The starting design is an antibody Fv modelled against a STAS/SEC14 domain-containing protein from Arenimonas, where it sits mainly across one helix. All structures and binding changes here are computed predictions, and none has been measured.

Target: MTWKVQYLADEDVVQVTAQGLHDRAMLRELTRDAVAAGHRHGTPRFLIDHRLTRLALGTAEIFDMPKRGEDAGFGNQLRIAILIDADGPARADFEFYAVQCGNLGIHFMRLFFDRDQAMEWLKSDRRPPG

Starting design: VH: EVKLEESGGGLVQPGGSMKLSCVASGFTFKNPLMNWVRQSPEKGLEWVAEILPLEYDGVTYYAESVKGRFTISSDKSKRSVYLQMNNLRAEDTGIYFCSLWKKGFLYWGQGTLVTVSS VL: QAVVTQESALTTSPGETVTLTCRSSTGAITEDNSPNWVQEKPDHLFTGLIGGTSNRVPGVPARFSGSLIGDKAALTITGAQTDDEAIYFCALPLTTGAVFGGGTKLTVL

The predicted pose of the binder on its target:
Amino acid sequence: MTWKVQYLADEDVVQVTAQGLHDRAMLRELTRDAVAAGHRHGTPRFLIDHRLTRLALGTAEIFDMPKRGEDAGFGNQLRIAILIDADGPARADFEFYAVQCGNLGIHFMRLFFDRDQAMEWLKSDRRPPG
Amino acid sequence: EVKLEESGGGLVQPGGSMKLSCVASGFTFKNPLMNWVRQSPEKGLEWVAEILPLEYDGVTYYAESVKGRFTISSDKSKRSVYLQMNNLRAEDTGIYFCSLWKKGFLYWGQGTLVTVSS
Amino acid sequence: QAVVTQESALTTSPGETVTLTCRSSTGAITEDNSPNWVQEKPDHLFTGLIGGTSNRVPGVPARFSGSLIGDKAALTITGAQTDDEAIYFCALPLTTGAVFGGGTKLTVL
């Protein structure tokens, strides 16, 4: 649907900017586009800007999503910052998704309202694995 | 080490069909970004198709020259990727390589020759 | 659609430094494009050399280096060896797939 994928070499981050109404299939395709860019450009760090996104997800669909991107080949280095609008209508849906991720032991994803804070968190994993 | 082994090439008549296979090994993650790339004298290296076989369904992309005729697919349990080629044309003749993007690097198999000739 | 252009052929001698270049029809190549370099030896033996502009694939000799020179991606071989005689391809990852240059045949005499 409508999202844009860019590699930001200065930050070594794949940025996805999304807008409009997204269902489960669109979020899965967005995730696959992001992961593909991560492998092409060699970065495990992702900023997914959902500040202009509304979600068309049911509770079962949200529960089924915590595994997306989990086996994407980045191991413990994977970091996904999701940037959302603090006053936006999708906030509760994204917060529920984050809780479901936590319940399944998925800790590579975190929500932010501030892009600079998201970027600082993404960069804070500068220690490469072994 | 990443290891890619293609098979299934050969001689086929125009309008015919052929299926290529690639077995991947030497890494542990489940959802590699797999590609088919072909080399011909006329066009050099040309990206053909890619798949990211995520847990639900693979997301597939195709070069415009092969859309509607070629289908990339995967079998995660066999660590295999396939390229089904239908309605083959003379310009599809070339050496077909399985390739893999991993953490910024492109890895290559040794290729399998496809000849489309009457 | 991007067209990637490379020198068709270059000649060098053992011990010399040679630089191959790669240009895109869509504009300057930057680190955001993550240009790649790939070596082809007989018989169609392809080996990745460089990813992400300048990162060597594990096991690639240090004499191979990648960089940006002006609007172009560059592969430099410092101290060329006779077995570096090969065809070298530039590749640009795209949003979907990749585009390859026509290749540069490097002769080492």
């Amino acid at each position: 649907m409508t999202w844009k994928v860019q590699y930001l070499a200065d930050e070594d981050v794949v940025q996805v900017t999304a807008q409009g109404l997204h269902d489960r299939a669109m979020l899965r395709e967005l995730t696959r586009d992001a992961v593909a860019a991560g492998h092409r450009h060699g970065t495990p760090r992702f900023l997914i800007d959902h500040r202009l996104t509304r979600l068309a997800l049911g509770t079962a669909e949200i529960f089924d999503m915590p595994k997306r991107g989990e086996d994407a080949g980045f191991g413990n280095q994977l970091r996904i910052a999701i940037l959302i609008d603090a006053d936006g209508p999708a906030r509760a849906d994204f917060e529920f998704y984050a809780v479901q991720c936590g319940n399944l032991g998925i800790h590579f994803m975190r929500l932010f309202f501030d892009r600079d804070q998201a970027m600082e968190w993404l960069k804070s994993d500068r220690r490469p694995p072994g | 080490e990443v290891k890619l082994e293609e098979s299934g090439g050969g001689l086929v008549q125009p309008g015919g069909s052929m299926k290529l296979s690639c077995v991947a090994s030497g890494f542990t993650f489940k959802n590699p970004l797999m590609n088919w790339v072909r080399q011909s004298p006329e066009k050099g290296l040309e990206w053909v198709a890619e798949i990211l076989p995520l847990e639900y369904d693979g997301v597939t992309y195709y070069a415009e020259s092969v859309k509607g005729r070629f289908t990339i697919s995967s079998d995660k349990s066999k660590r295999s990727v396939y390229l089904q080629m239908n309605n083959l044309r003379a310009e599809d003749t070339g050496i077909y390589f399985c390739s893999l993007w991993k953490k910024g690097f492109l890895y290559w198999g040794q290729g399998t020759l496809v000849t489309v000739s009457s | 659609q991007a067209v990637v252009t490379q020198e068709s052929a270059l000649t060098t001698s053992p011990g010399e430094t040679v630089t191959l270049t790669c240009r895109s029809s869509t504009g300057a190549i930057t680190e955001d494009n993550s240009p790649n370099w790939v070596q082809e030896k007989p018989d169609h033996l392809f080996t990745g050399l460089i990813g992400g502009t300048s990162n060597r694939v594990p096991g690639v000799p240090a004499r191979f280096s990648g960089s940006l020179i002006g609007d172009k991606a560059a592969l430099t071989i410092t101290g060329a060896q006779t077995d570096d005689e090969a065809i070298y391809f530039c590749a640009l990852p795209l949003t979907t797939g990749a585009v390859f240059g026509g290749g540069t045949k490097l002769t080492v005499l």

Numbering runs sequentially along each chain. Heavy-chain CDR-H2 lies against the target's R32 and V35, while CDR-H3 meets its H39 and R40, and heavy-chain E50 forms a salt bridge with R40. CDR-H1 reaches the target's D71 and G73, and the light chain covers its Y7, A9, R40 and H41. Each mutant is compared with the template, the best design so far.

What is the expected affinity change for the mutant with heavy-chain D57P and light-chain T96V? A large decrease. In the template, the backbone of D57 in CDR-H2 hydrogen-bonds to the target's R32, and T96 in CDR-L3 only grazes R40. The mutant has no reliable modelled placement. Proline may distort CDR-H2, but the two changes cannot be judged separately.

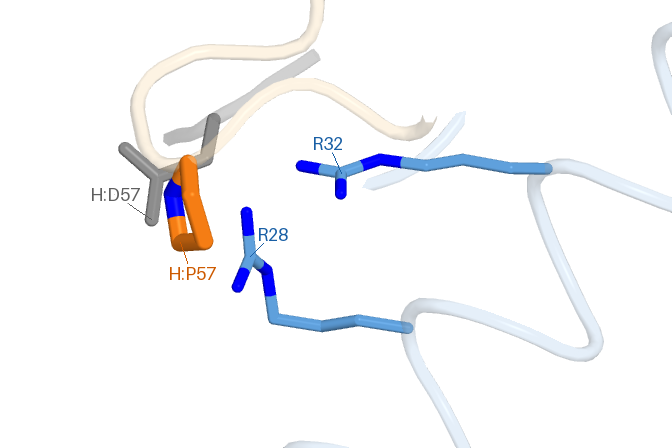
Heavy-chain D57P is overlaid on the template's pose near target R28 and R32, with the old side chain gray, the new one orange and target residues blue. Here and below, any dashes link polar atoms that lie close in one sampled model; the text follows the consensus of the predictions, so the two can differ.

Does light-chain S34H make a better or a worse binder? A far worse one, by prediction. This CDR-L1 serine touches and hydrogen-bonds to the target's H41. With histidine the pose becomes uncertain, perhaps because the ring needs more room than the site offers.

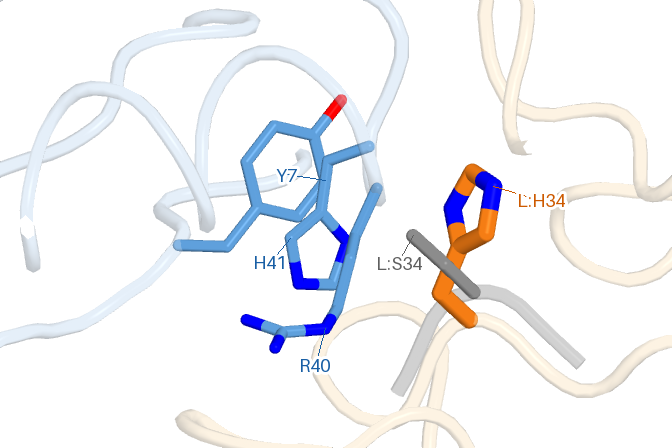
Light-chain S34H is shown with target Y7, R40 and H41.

Good or bad for predicted binding: heavy-chain G104K? Neither. The CDR-H3 glycine makes a backbone-to-backbone hydrogen bond with the target's H39, whereas lysine rests against H41 and G42. Elsewhere, heavy-chain K30 touches the target's E70 but nears the like-charged R68, and light-chain E31 nears the like-charged D10. Gains and losses may cancel, and the template stays.

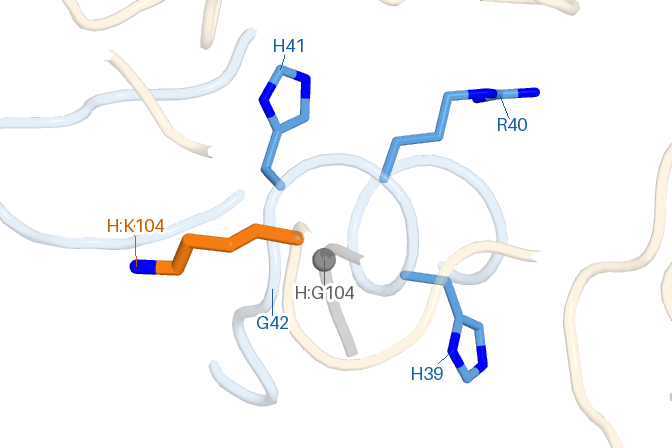
Heavy-chain G104K is shown with target H39, R40, H41 and G42.

Is the light-chain S34D mutant an improvement over the template? No, it is predicted to be a long step backward, and the model cannot place it with confidence. Aspartate can accept hydrogen bonds, but it is larger than serine and charged, which may suit the space beside the target's H41 poorly.

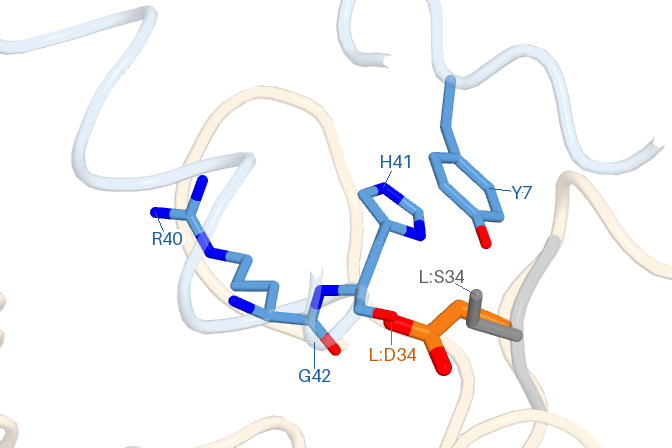
Light-chain S34D is overlaid on the template's pose near target Y7, R40, H41 and G42.

Would the binder bind better or worse after light-chain S34G? Worse, according to the model. Glycine loses the hydrogen bond and only brushes the target's H41. Heavy-chain L33 also loses contact with R40, although light-chain T95 gains one with D33. Taken together, the substitutions suggest that this site needs a small, neutral hydrogen-bonding group.

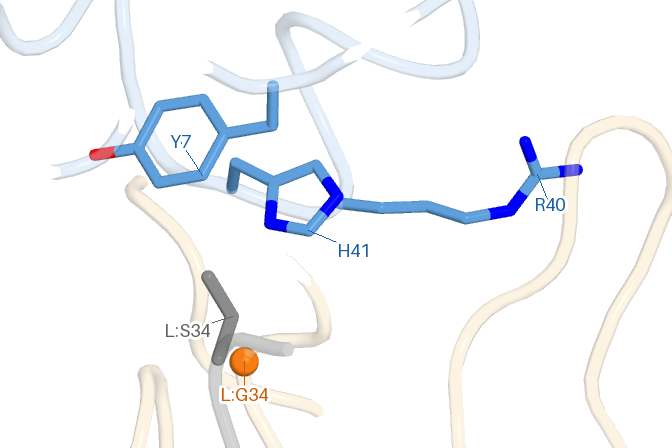
Light-chain S34G is shown with target Y7, R40 and H41.

Any predicted binding penalty from heavy-chain W101A? Yes, a heavy one. The CDR-H3 tryptophan lies against the target's H39 and R40, and without it no dependable pose emerges. Alanine probably cannot replace the broad surface that an indole ring offers to histidine and arginine.

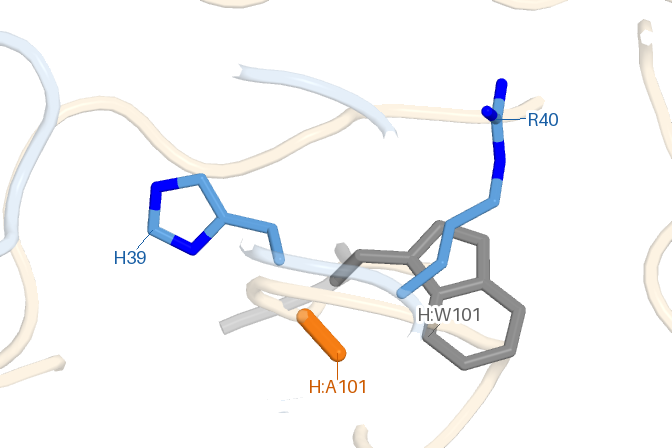
Heavy-chain W101A is overlaid on the template's pose near target H39 and R40.

How is affinity expected to change with heavy-chain L52A and light-chain G97L? It falls sharply. L52 in CDR-H2 nestles against the target's R32 and V35, while G97 in CDR-L3 just reaches R40. The mutant's placement is unresolved. Lost hydrophobic contact at the first position or crowding at the second could be responsible.

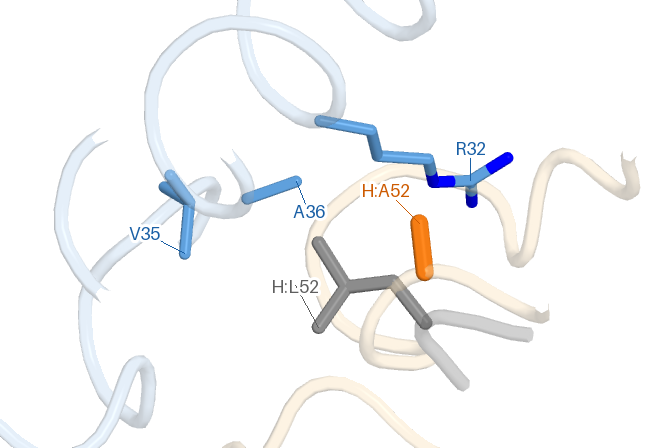
Heavy-chain L52A is overlaid on the template's pose near target R32, V35 and A36.

Do heavy-chain N31Y and L54E give a better or a worse binder? A much worse one, the model predicts. N31 in CDR-H1 hydrogen-bonds to the backbone of the target's D71, and L54 in CDR-H2 leans on R32. The mutant yields no trustworthy pose, so its contacts cannot show whether the added ring or the added charge is at fault.

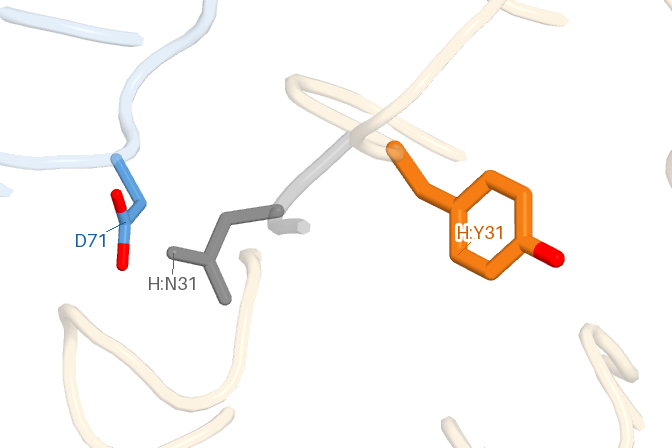
Heavy-chain N31Y is overlaid on the template's pose near target D71.

Good or bad for modelled binding: heavy-chain L33F with E50R? Very bad, and the pose is again uncertain. L33 in CDR-H1 sits against the target's A36 and R40, and E50 in CDR-H2 pairs with R40. Arginine would turn that attraction into repulsion, and phenylalanine may crowd the helix, though neither change is tested alone.

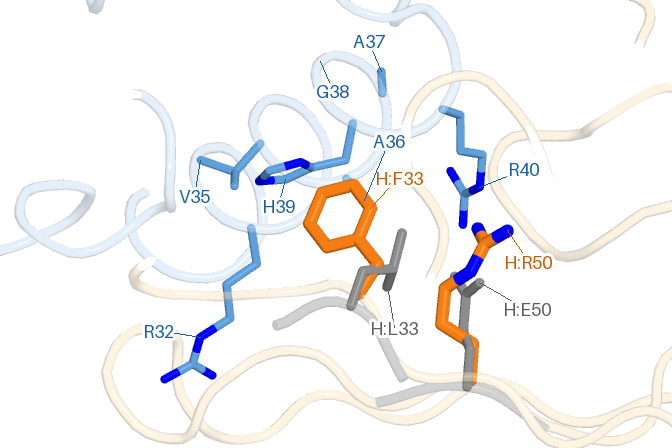
Heavy-chain L33F and E50R are overlaid on the template's pose along target residues including A36, H39 and R40.

Is the mutant with heavy-chain K30T and light-chain E31K an improvement over the template? Yes, a predicted improvement. In CDR-H1, threonine gives up lysine's salt bridge with the target's D71 and only skims E70 and G73. In CDR-L1, glutamate had slight contact with Y7 and A9, whereas lysine forms a salt bridge with D10. The new charge pairing is a plausible reason, though not an isolated one. Both changes enter the template.

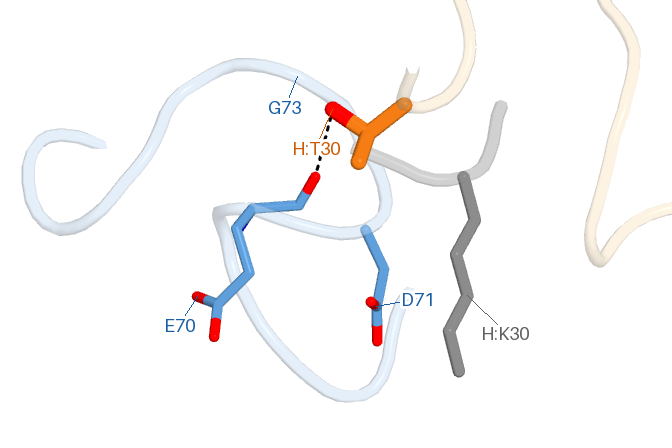
Heavy-chain K30T is shown with target E70, D71 and G73.

Would the binder bind better or worse after light-chain T96R? Better, by prediction. Where threonine only grazed the target's R40, arginine forms salt bridges with E29 and D33. Heavy-chain E50 also gains a salt bridge with R32, and light-chain T95 settles against V5 and D33. A long, positive side chain appears to suit this acidic part of the helix, and the change is kept.

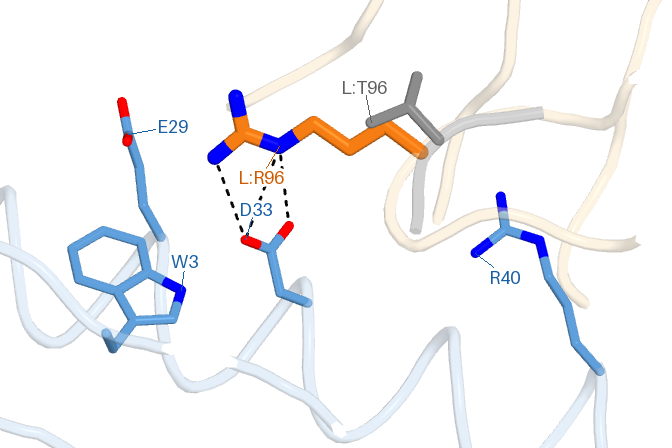
Light-chain T96R is shown with target W3, E29, D33 and R40.

Any binding penalty from heavy-chain N31F and G58I? None; the model predicts a bonus. F31 gives up the hydrogen bond to the target's D71 and finds no stable partner. In CDR-H2, G58 had no lasting contact, but the backbone of I58 hydrogen-bonds to R32. Heavy-chain L52 shifts from R32 to H39, and the framework residue Y61 gains a hydrogen bond to the backbone of the target's D33. Heavy-chain L33 loses A36, and E50 loses R32.

A resettled CDR-H2 may explain the gain, but neither change can take sole credit. The result also shows that a ring at heavy-chain position 31 can be tolerated. Both changes join the template.

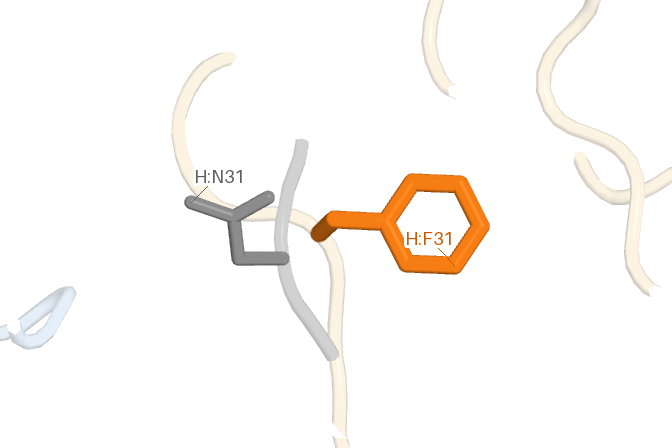
Heavy-chain N31F is shown with the old binder overlaid on the new pose and no target residue near enough to draw.

What is the expected affinity change for heavy-chain L52F with L54K? A decrease. In the current template, L52 touches the target's V35 and H39, and L54 touches V35 and A72. F52 keeps only V35, and K54 makes no consistent contact. Despite new contacts with D71 and A36, heavy-chain D57 and I58 lose their bonds to R32, and E55 nears the like-charged D71. This largely nonpolar patch seems to suit the leucines better.

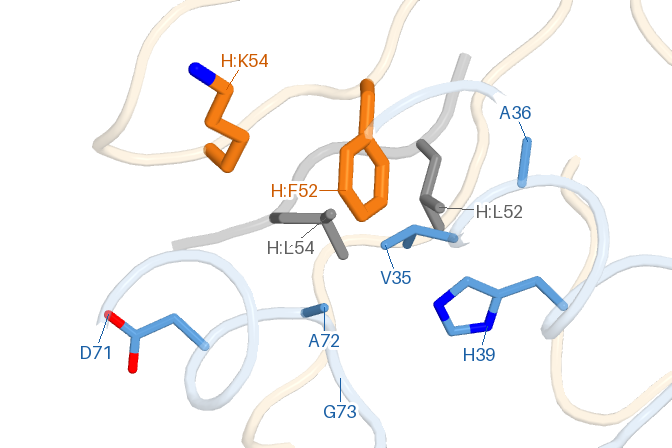
Heavy-chain L52F and L54K are shown with target residues including V35, H39, D71 and A72.

Does light-chain D32S make a better or a worse binder? A worse one, in the model. The CDR-L1 aspartate rests against the target's Y7 and hydrogen-bonds to the backbone of A9. Serine bonds to the backbone of both but loses the packing against Y7. Light-chain P93 also loses H41, while R96 regains a salt bridge with E29 that had lapsed. The lost packing may outweigh the extra polar contacts.

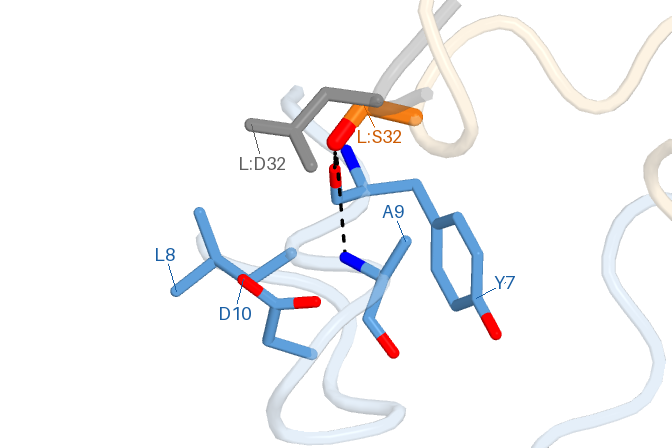
Light-chain D32S is shown with target Y7, L8, A9 and D10.

Good or bad for predicted binding: heavy-chain Y56K with light-chain R96K? Bad. Y56 in CDR-H2 covers the target's M65, P66 and A72, whereas lysine touches D71 instead. R96 forms a salt bridge with D33, while K96 makes only glancing contact with D33 and R40. Heavy-chain Y61 also loses its bond to the D33 backbone. Either change could account for the decline, but keeping a positive charge evidently does not guarantee the salt bridge.

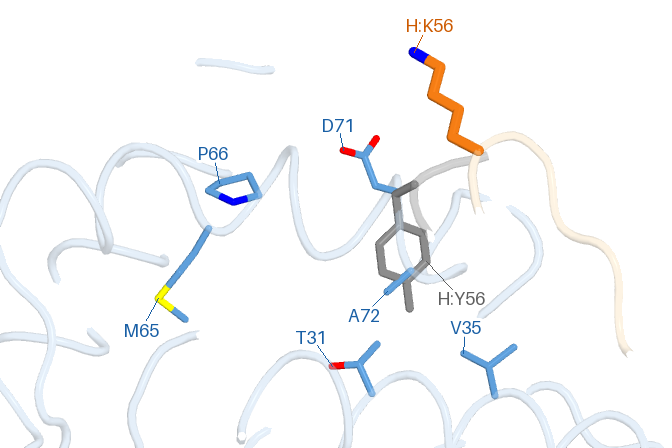
Heavy-chain Y56K is shown with target residues including M65, P66, D71 and A72.

The best design overall carries heavy-chain K30T, N31F and G58I with light-chain E31K and T96R. Its modelled interface is confident, and it is predicted to bind far better than the starting design.

Final design: VH: EVKLEESGGGLVQPGGSMKLSCVASGFTFTFPLMNWVRQSPEKGLEWVAEILPLEYDIVTYYAESVKGRFTISSDKSKRSVYLQMNNLRAEDTGIYFCSLWKKGFLYWGQGTLVTVSS VL: QAVVTQESALTTSPGETVTLTCRSSTGAITKDNSPNWVQEKPDHLFTGLIGGTSNRVPGVPARFSGSLIGDKAALTITGAQTDDEAIYFCALPLTRGAVFGGGTKLTVL

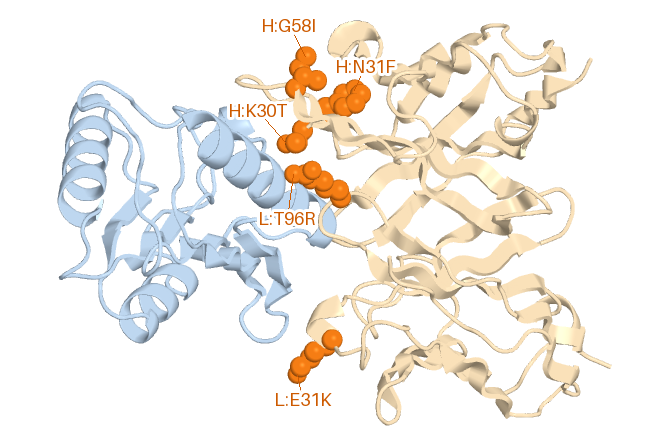
The final complex is shown with the target pale blue, the binder pale orange and the side chains that differ from the start as orange spheres.

The predictions favor a binder that surrounds the target's R40 with an aromatic ring at heavy-chain W101, an acid at E50 and a leucine at L33. They also favor a small hydroxyl at light-chain S34 for the target's H41, aspartate at light-chain 32 beside Y7 and A9, and arginine at light-chain 96 for D33.

Evidence from paired changes is less direct. It favors lysine at light-chain 31 for the target's D10, heavy-chain L52, L54 and Y56 over the nonpolar surface around V35, M65, P66 and A72, and heavy-chain D57 and I58 engaging R32.

The predictions argue against shrinking heavy-chain W101 or light-chain D32, and against histidine, aspartate or glycine at light-chain 34. More tentatively, they disfavor proline at heavy-chain 57, a positive charge facing the target's R40, and charged replacements for heavy-chain L54 or Y56.